# Refining a nanobody against a DUF3906 family protein

The target, a DUF3906 family protein from Bacillota: MRRIQFACLEQTIHFTMKEDIPHDEAQHYLRLEVEEYKNRMQAKRVKHRVLEEIEQPDGTILLKIKKQYNAYPCGTYLED

The starting binder, a 122-residue nanobody: QVQLVESGGGSVQPGGSLRLSCVVSGYTDDVALMGWFRQVPGKGLEWVSGISTFTGGTYYADSVKGRFTISQDNAKNTVYLQMNSLKPEDTAMYYCAALSLDLDYGRSEHYWGKGTQVTVSS

Folding the sequences together gives this model.
């Protein structure tokens, strides 16, 4: 019998590059990484909701997200 | 671990064509995006093109759009970059790259080949 009935992760994920890439080009590529992160969640059927996607002046991207944790039902946690 | 081996570089005159190949091996289950970067002498890495392993969607930097075509052959574990209408500014070391995503730990990792030189000059 499961003790947790509902769970949801709220994460802020910082997409950066370690390599020496100019900020404008890094941000262009990092948008693709963010899109592929979303595509992979959808492909694996991980329930999720994107709260914010913030492109920062240094060329990096913050993704604020709620997502399913360990196959637990999300209940109302994906709602605002 | 993911291993990447590029080939197909060389010298060509402006307007010419080359096809780069990248053979992919190792643990590829988490590889979400394959692509190409290039390094022009005196500058950092520049992203060139990418292909999603899940959707097959293709992506190009503005500087190469319409001239370069990325593709994959899953039977050969190979990603290709067909480069047409080459210009002197395309001269660079070209690196194959793989983006591995681990959703459980929220972690991404890039794997790189050793590079193949492309030179476009008269």
């Amino acid at each position: 019998m499961r003790r947790i009935q509902f769970a949801c992760l709220e994460q802020t994920i910082h997409f950066t590059m370690k390599e020496d890439i100019p900020h404008d080009e890094a941000q262009h590529y990092l948008r693709l990484e963010v899109e592929e992160y979303k595509n992979r969640m959808q492909a694996k059927r991980v329930k999720h909701r994107v709260l914010e996607e913030i492109e920062q002046p240094d060329g990096t991207i913050l993704l604020k997200i709620k997502k399913q944790y360990n196959a637990y039902p999300c209940g109302t946690y994906l709602e605002d | 671990q993911v291993q990447l081996v590029e080939s197909g570089g060389g010298s060509v005159q402006p307007g010419g064509s080359l096809r780069l190949s990248c053979v992919v091996s190792g643990y590829t289950d988490d590889v979400a995006l394959m692509g190409w970067f290039r390094q022009v002498p005196g500058k950092g890495l520049e992203w060139v093109s990418g292909i999603s392993t899940f959707t097959g969607g293709t992506y190009y930097a503005d500087s190469v759009k319409g001239r370069f075509t990325i593709s994959q052959d899953n039977a050969k574990n190979t990603v290709y970059l067909q480069m047409n209408s080459l210009k002197p500014e395309d001269t660079a070391m070209y690196y194959c790259a793989a983006l591995s995503l681990d959703l459980d730990y929220g972690r991404s990792e890039h794997y790189w080949g050793k590079g193949t030189q492309v030179t476009v000059s008269s």

Numbering is sequential along each chain and follows no antibody scheme. The site centres on a helical stretch of the target that mixes acidic E33 and E36, basic R40 and K44, and the largely hydrophobic Y29, L32, Y37 and M41. A target loop adds M17 and E19, and strands supply Q11, F15 and K67.

All structures and outcomes here are computed, and none has been checked by experiment. Each mutant is built on and compared with the current lead, initially the starting design.

## 1. V31→A, L33→S, T55→I

The model suggests that these changes lower affinity for the target. In the lead, binder L33 in CDR1 rests against target Y29 and E36, while V31 and T55 only graze the site. The mutant cannot be placed reliably, so the loss of leucine's nonpolar bulk is only a possible cause.

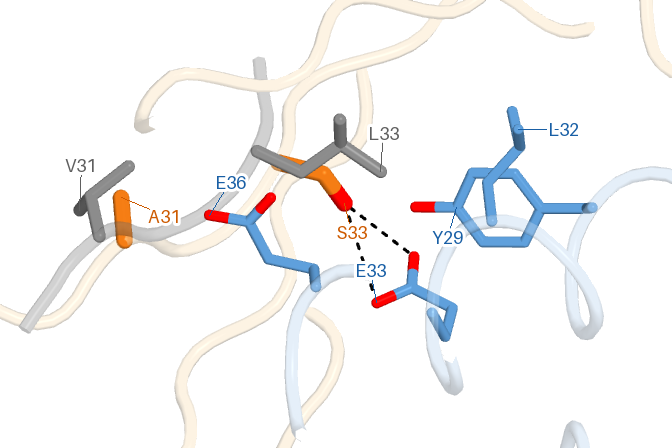
Binder L33→S and V31→A near target Y29, L32, E33 and E36, with old side chains gray, new ones orange and target residues blue. Dashes in these pictures mark polar contacts in a single prediction; the text goes by what most predictions agree on, which may be fewer bonds.

## 2. S52→D, L99→I

The predicted verdict on this pair is an impaired binder. In the lead, S52 hydrogen-bonds to target E36 and L99 lies against target E33. The mutant's pose is uncertain. Aspartate beside glutamate would plausibly be repelled, though the branched isoleucine may contribute too.

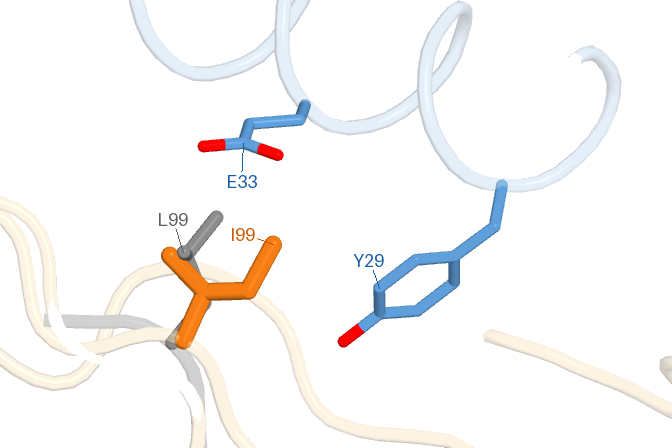
Binder L99→I beside target Y29 and E33.

## 3. L33→H, F54→W, Y59→M

If these changes go ahead, the current lead is expected to remain the better binder by far. They replace L33, which meets target Y29 and E36, and Y59, which covers target L32, while enlarging F54, which has no stable contact. Without a dependable pose, the blame cannot be divided.

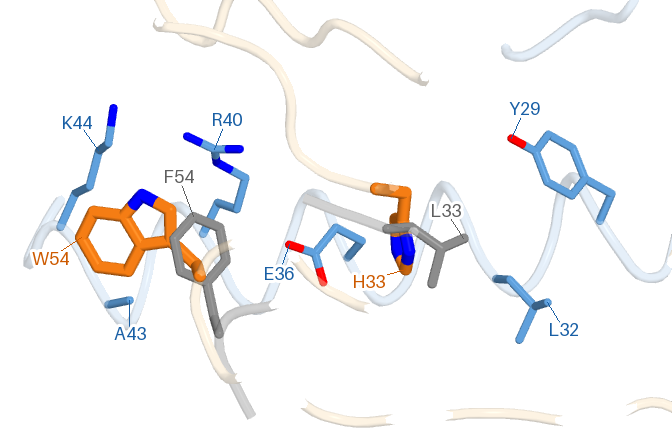
Binder L33→H and F54→W with target Y29, E36, R40 and A43.

## 4. D30→I, F54→L

This pair yields a binder predicted to grip the target more firmly. Position 30 gives up its salt bridge to target R40, but L54 in CDR2 now settles against target N39, R40 and A43, and binder A32 also reaches R40. Leucine may fit this part of the helix better than a rigid ring does. Both changes carry forward.

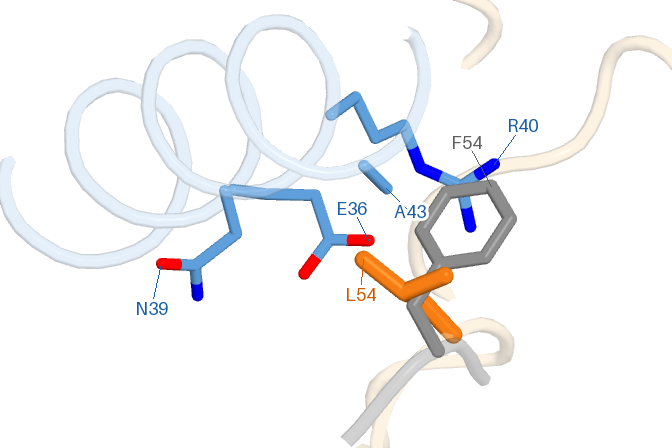
Binder F54→L beside target N39, R40 and A43.

## 5. H110→R

Against the target, the H110→R form is predicted to perform better than the current lead. This CDR3 histidine hydrogen-bonds to target Y29 and E33. Arginine keeps its contact with target M17, forms salt bridges to E19 and E33, and hydrogen-bonds to the T16 backbone. Its length and positive charge appear well suited to spanning the acids, and R110 joins the lead.

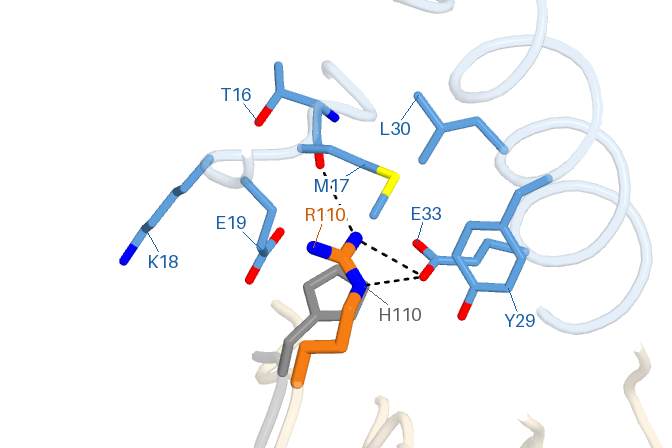
Binder H110→R among target T16, M17, E19, Y29 and E33.

## 6. Y59→F, L99→F, L101→F

With these changes, the modelled hold on the target is neither tighter nor looser. Each phenylalanine inherits its predecessor's target partners: L32 for position 59, E33 for 99, and E36, Y37 and R40 for 101. The rings find no new ones, and binder A32 and T53 lose touch with target R40. The lead stands.

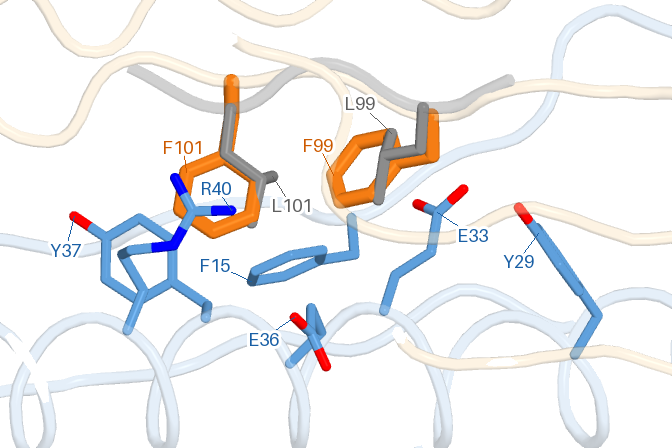
Binder L101→F and L99→F with target E33, E36, Y37 and R40.

## 7. I30→D

The model suggests that this reversal leaves affinity where it is. The salt bridge to target R40 returns, along with a backbone hydrogen bond from binder D29, while binder A32 lets go of the same arginine. The trade looks even, which points to L54 as the useful change in mutant 4. The lead keeps I30.

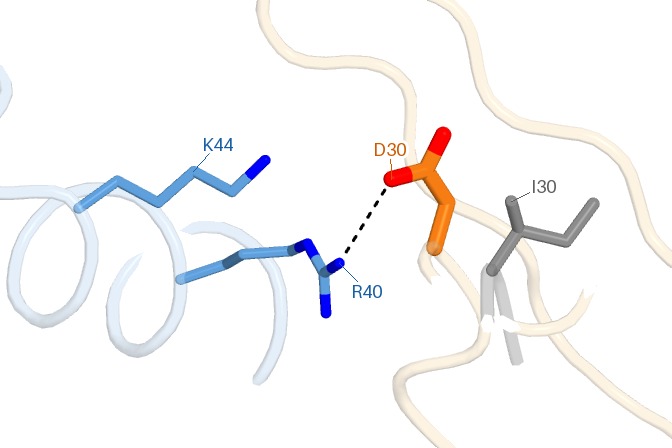
Binder I30→D near target R40 and K44.

## 8. L54→M, L103→P

Here the computed verdict is an impaired binder. Binder L103 lies against target Y37, R40, M41 and K44, and its backbone hydrogen-bonds to K67. Proline, compact and conformationally restricted, merely brushes K44. That loss is the likelier cause, although M54 also drops a contact with target R40.

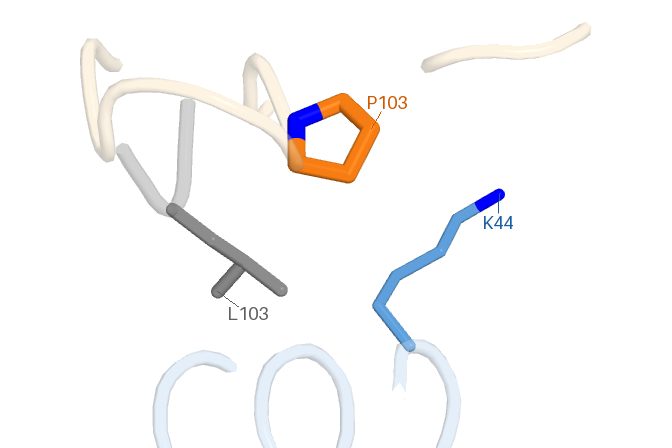
Binder L103→P near target K44, with the old binder laid onto the new pose.

## 9. Y59→V, L99→N, L103→F

If these changes are made, the current lead is predicted to stay the better binder. V59 touches target H28 as well as L32, and N99 hydrogen-bonds to target Y29 and E33. However, F103 loses target Y37, M41 and the bond to K67, while framework L45 parts from the target loop. The ring may be too bulky for leucine's niche.

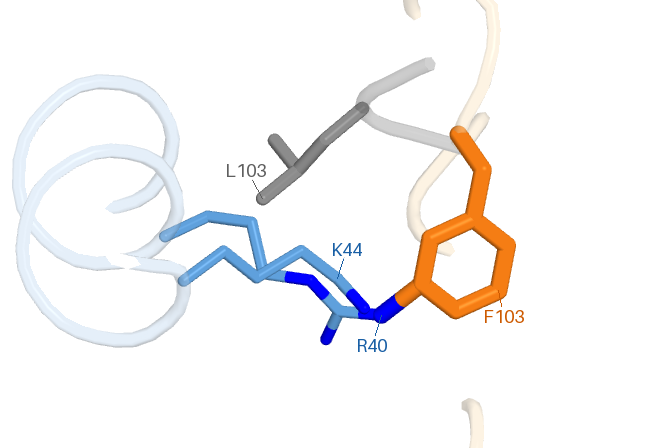
Binder L103→F near target R40 and K44, with the old binder laid onto the new pose.

## 10. L103→D, R110→Y

These changes yield a binder expected to grip far less firmly. No trustworthy pose emerges, but the lead's contacts suggest why. Aspartate would bring a charge against target Y37 and M41, and neutral tyrosine cannot replace the salt bridges to target E19 and E33.

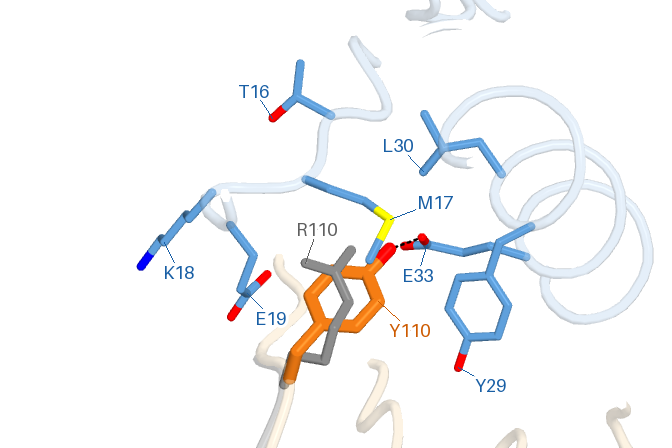
Binder R110→Y among target T16, M17, E19 and E33.

## 11. L33→N, L103→I

In the prediction, this form performs worse than the current lead. I103 preserves leucine's contacts, including the backbone bond to target K67. N33, by contrast, has no lasting contact where leucine meets target Y29, L32 and E33. The small polar side chain at binder position 33 is therefore the stronger suspect.

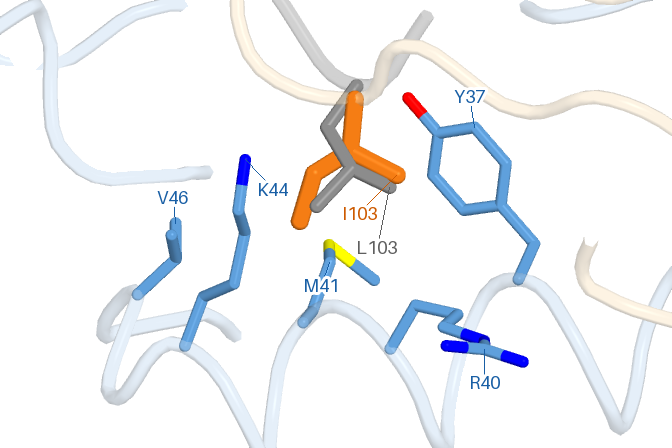
Binder L103→I against target Y37, R40, M41 and K44.

## 12. L99→F, Y105→V

These changes neither tighten nor loosen the predicted hold. F99 meets target E33 just as leucine does, and neither tyrosine nor valine at 105 engages steadily. Binder A32 and L54 lose contact with target R40 at no evident cost. Extra bulk at 99 again seems to buy nothing, and the lead is unchanged.

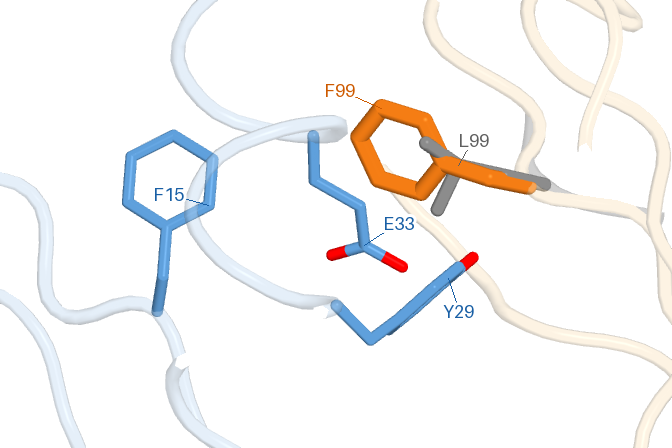
Binder L99→F near target F15, Y29 and E33.

## 13. L99→A, L101→F, Y105→R

The model suggests that these changes raise affinity. A99 still touches target E33, and F101 now reaches that residue in addition to E36, Y37 and R40. R105 only skims target Q11, while binder S108 gains target F15 and binder V31 forms a backbone bond to target R40.

F101 brings no net gain beside F99 in mutant 6, so a small neighbour may give its ring room to settle, although no change is isolated here. All three enter the lead.

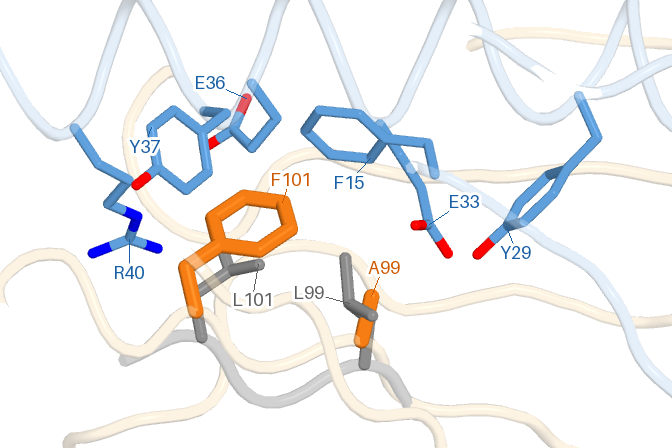
Binder L101→F and L99→A with target F15, E33, E36 and Y37.

## 14. S52→N, D102→A

The predicted verdict is a severely impaired binder. In the lead, S52 hydrogen-bonds to target E36, whereas D102 hardly reaches target Y37. The mutant has no reliable placement. Asparagine may be too large for serine's spot, or D102 may help shape CDR3.

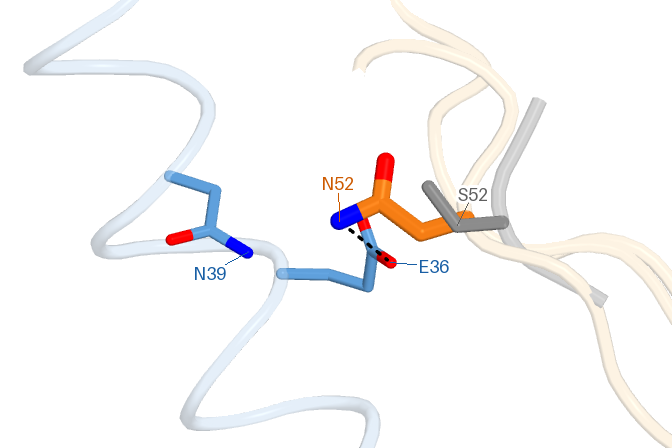
Binder S52→N beside target E36 and N39.

## 15. Y59→F

If Y59→F goes ahead, the mutant is expected to match the current lead. Either ring covers target L32, so the hydroxyl appears dispensable in this setting. The lead retains tyrosine.

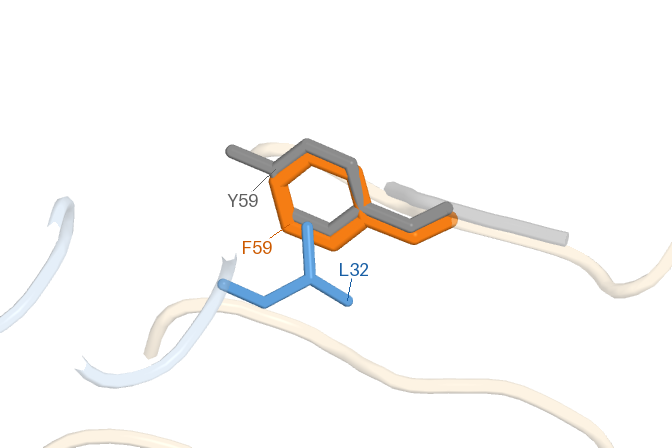
Binder Y59→F against target L32.

## 16. I30→D, S100→V, S108→A

Together these yield a binder modelled to grip more firmly. A108 stays against target F15 but gives up serine's hydrogen bond to E33. V100, like the serine it replaces, has no steady contact, and D30 only grazes target R40. Elsewhere, binder F101 gains target F15 and binder Y59 hydrogen-bonds to target E36.

Since I30→D alone is neutral in mutant 7, the serine replacements may help by adjusting CDR3, though their own contacts do not explain the gain. All three changes are kept.

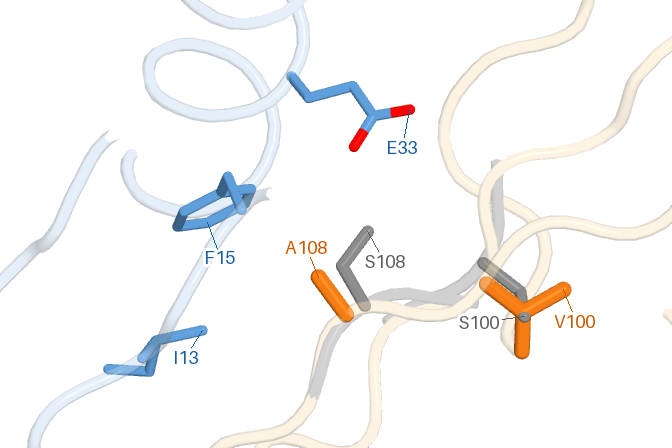
Binder S108→A and S100→V near target I13, F15 and E33.

## 17. A32→V, S52→P, Y59→E

Against the target, this form is predicted to perform far worse than the current lead. P52 still touches target E36 and E59 still touches target L32, but neither keeps its hydrogen bond to E36, and the new glutamate may repel that acid. V32 leans on target R40, while binder L54 loses target N39 and A43, perhaps because proline distorts CDR2.

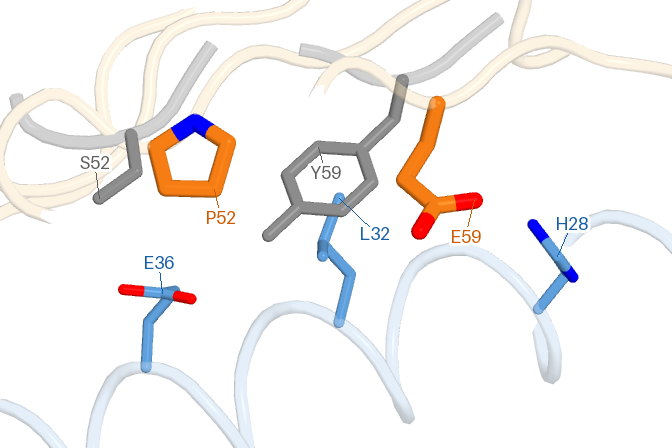
Binder Y59→E and S52→P with target H28, L32 and E36.

## 18. L103→M

With L103→M, the computed hold is about the same. Flexible, nonpolar methionine keeps target Y37, R40 and M41 and the backbone bond to K67, and a backbone bond to target Q11 appears. Binder L33 and Y59 lose their contacts with target E36, so gains and losses may cancel. Leucine stays.

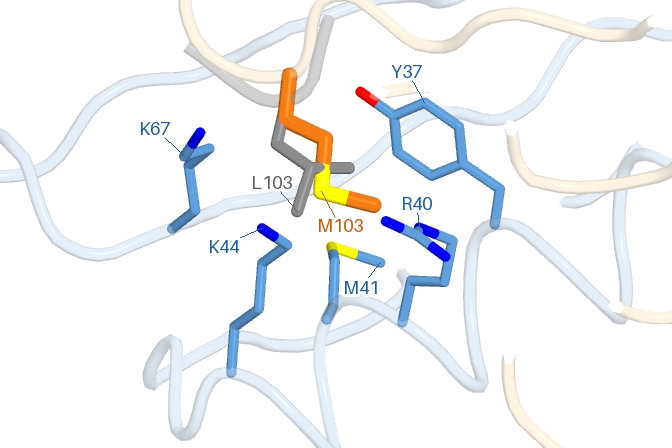
Binder L103→M among target Y37, R40, M41 and K67.

## 19. V31→P, F101→H, G106→A

The model suggests that these changes leave affinity much lower. The more polar H101 keeps target E36 and Y37 but loses F15 and E33. Binder positions 31 and 106 remain marginal contacts, yet adding proline and removing glycine both restrict the backbone. Hydrogen bonds from binder Y59 to target E36 and binder D104 to target Q11 also vanish, so loop shape may matter alongside lost packing.

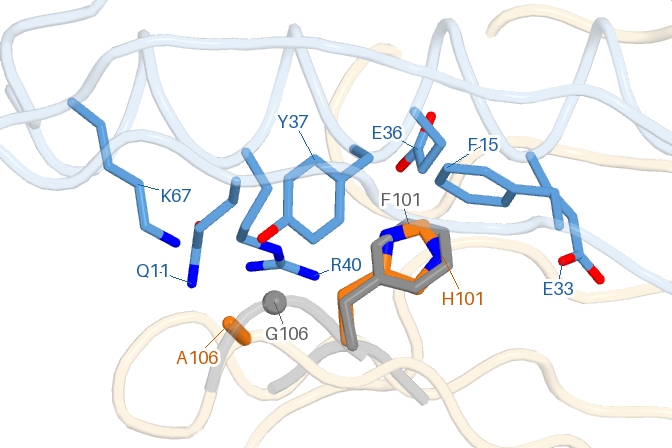
Binder F101→H and G106→A with target Q11, F15, E33, E36 and Y37.

## What this target wants

The best design overall is mutant 16: QVQLVESGGGSVQPGGSLRLSCVVSGYTDDVALMGWFRQVPGKGLEWVSGISTLTGGTYYADSVKGRFTISQDNAKNTVYLQMNSLKPEDTAMYYCAAAVFDLDRGRAERYWGKGTQVTVSS

It is predicted to bind far better than the start, with a confidently modelled interface. It carries F54→L, L99→A, S100→V, L101→F, Y105→R, S108→A and H110→R, with position 30 back at aspartate.

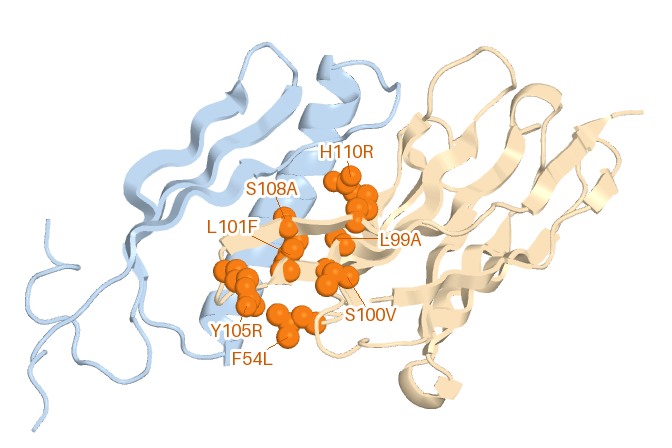
The final complex, with the target pale blue, the binder pale orange and side chains that differ from the start as orange spheres.

In CDR3, the predictions favor arginine at 110 to bridge target E19 and E33, the only gain traced to a single change. They also favor phenylalanine at 101 against target F15 and the helix, accompanied by alanines at 99 and 108. Position 103 suits leucine or methionine against target Y37 and M41, with its backbone bonded to K67.

Elsewhere in the binder, they favor leucines at 33 and 54 along the target helix, serine at 52 to bond with target E36, and an aromatic ring at 59 over target L32. The unchanged framework residues F37, L45, W47 and W112 complete the interface, while a salt bridge from position 30 appears optional.

The predictions disfavor polar residues at 33, any tested replacement of S52, acids near target E36, histidine at 101, and proline, aspartate or phenylalanine at 103. These cautions all come from mutants with several changes, so each remains an inference.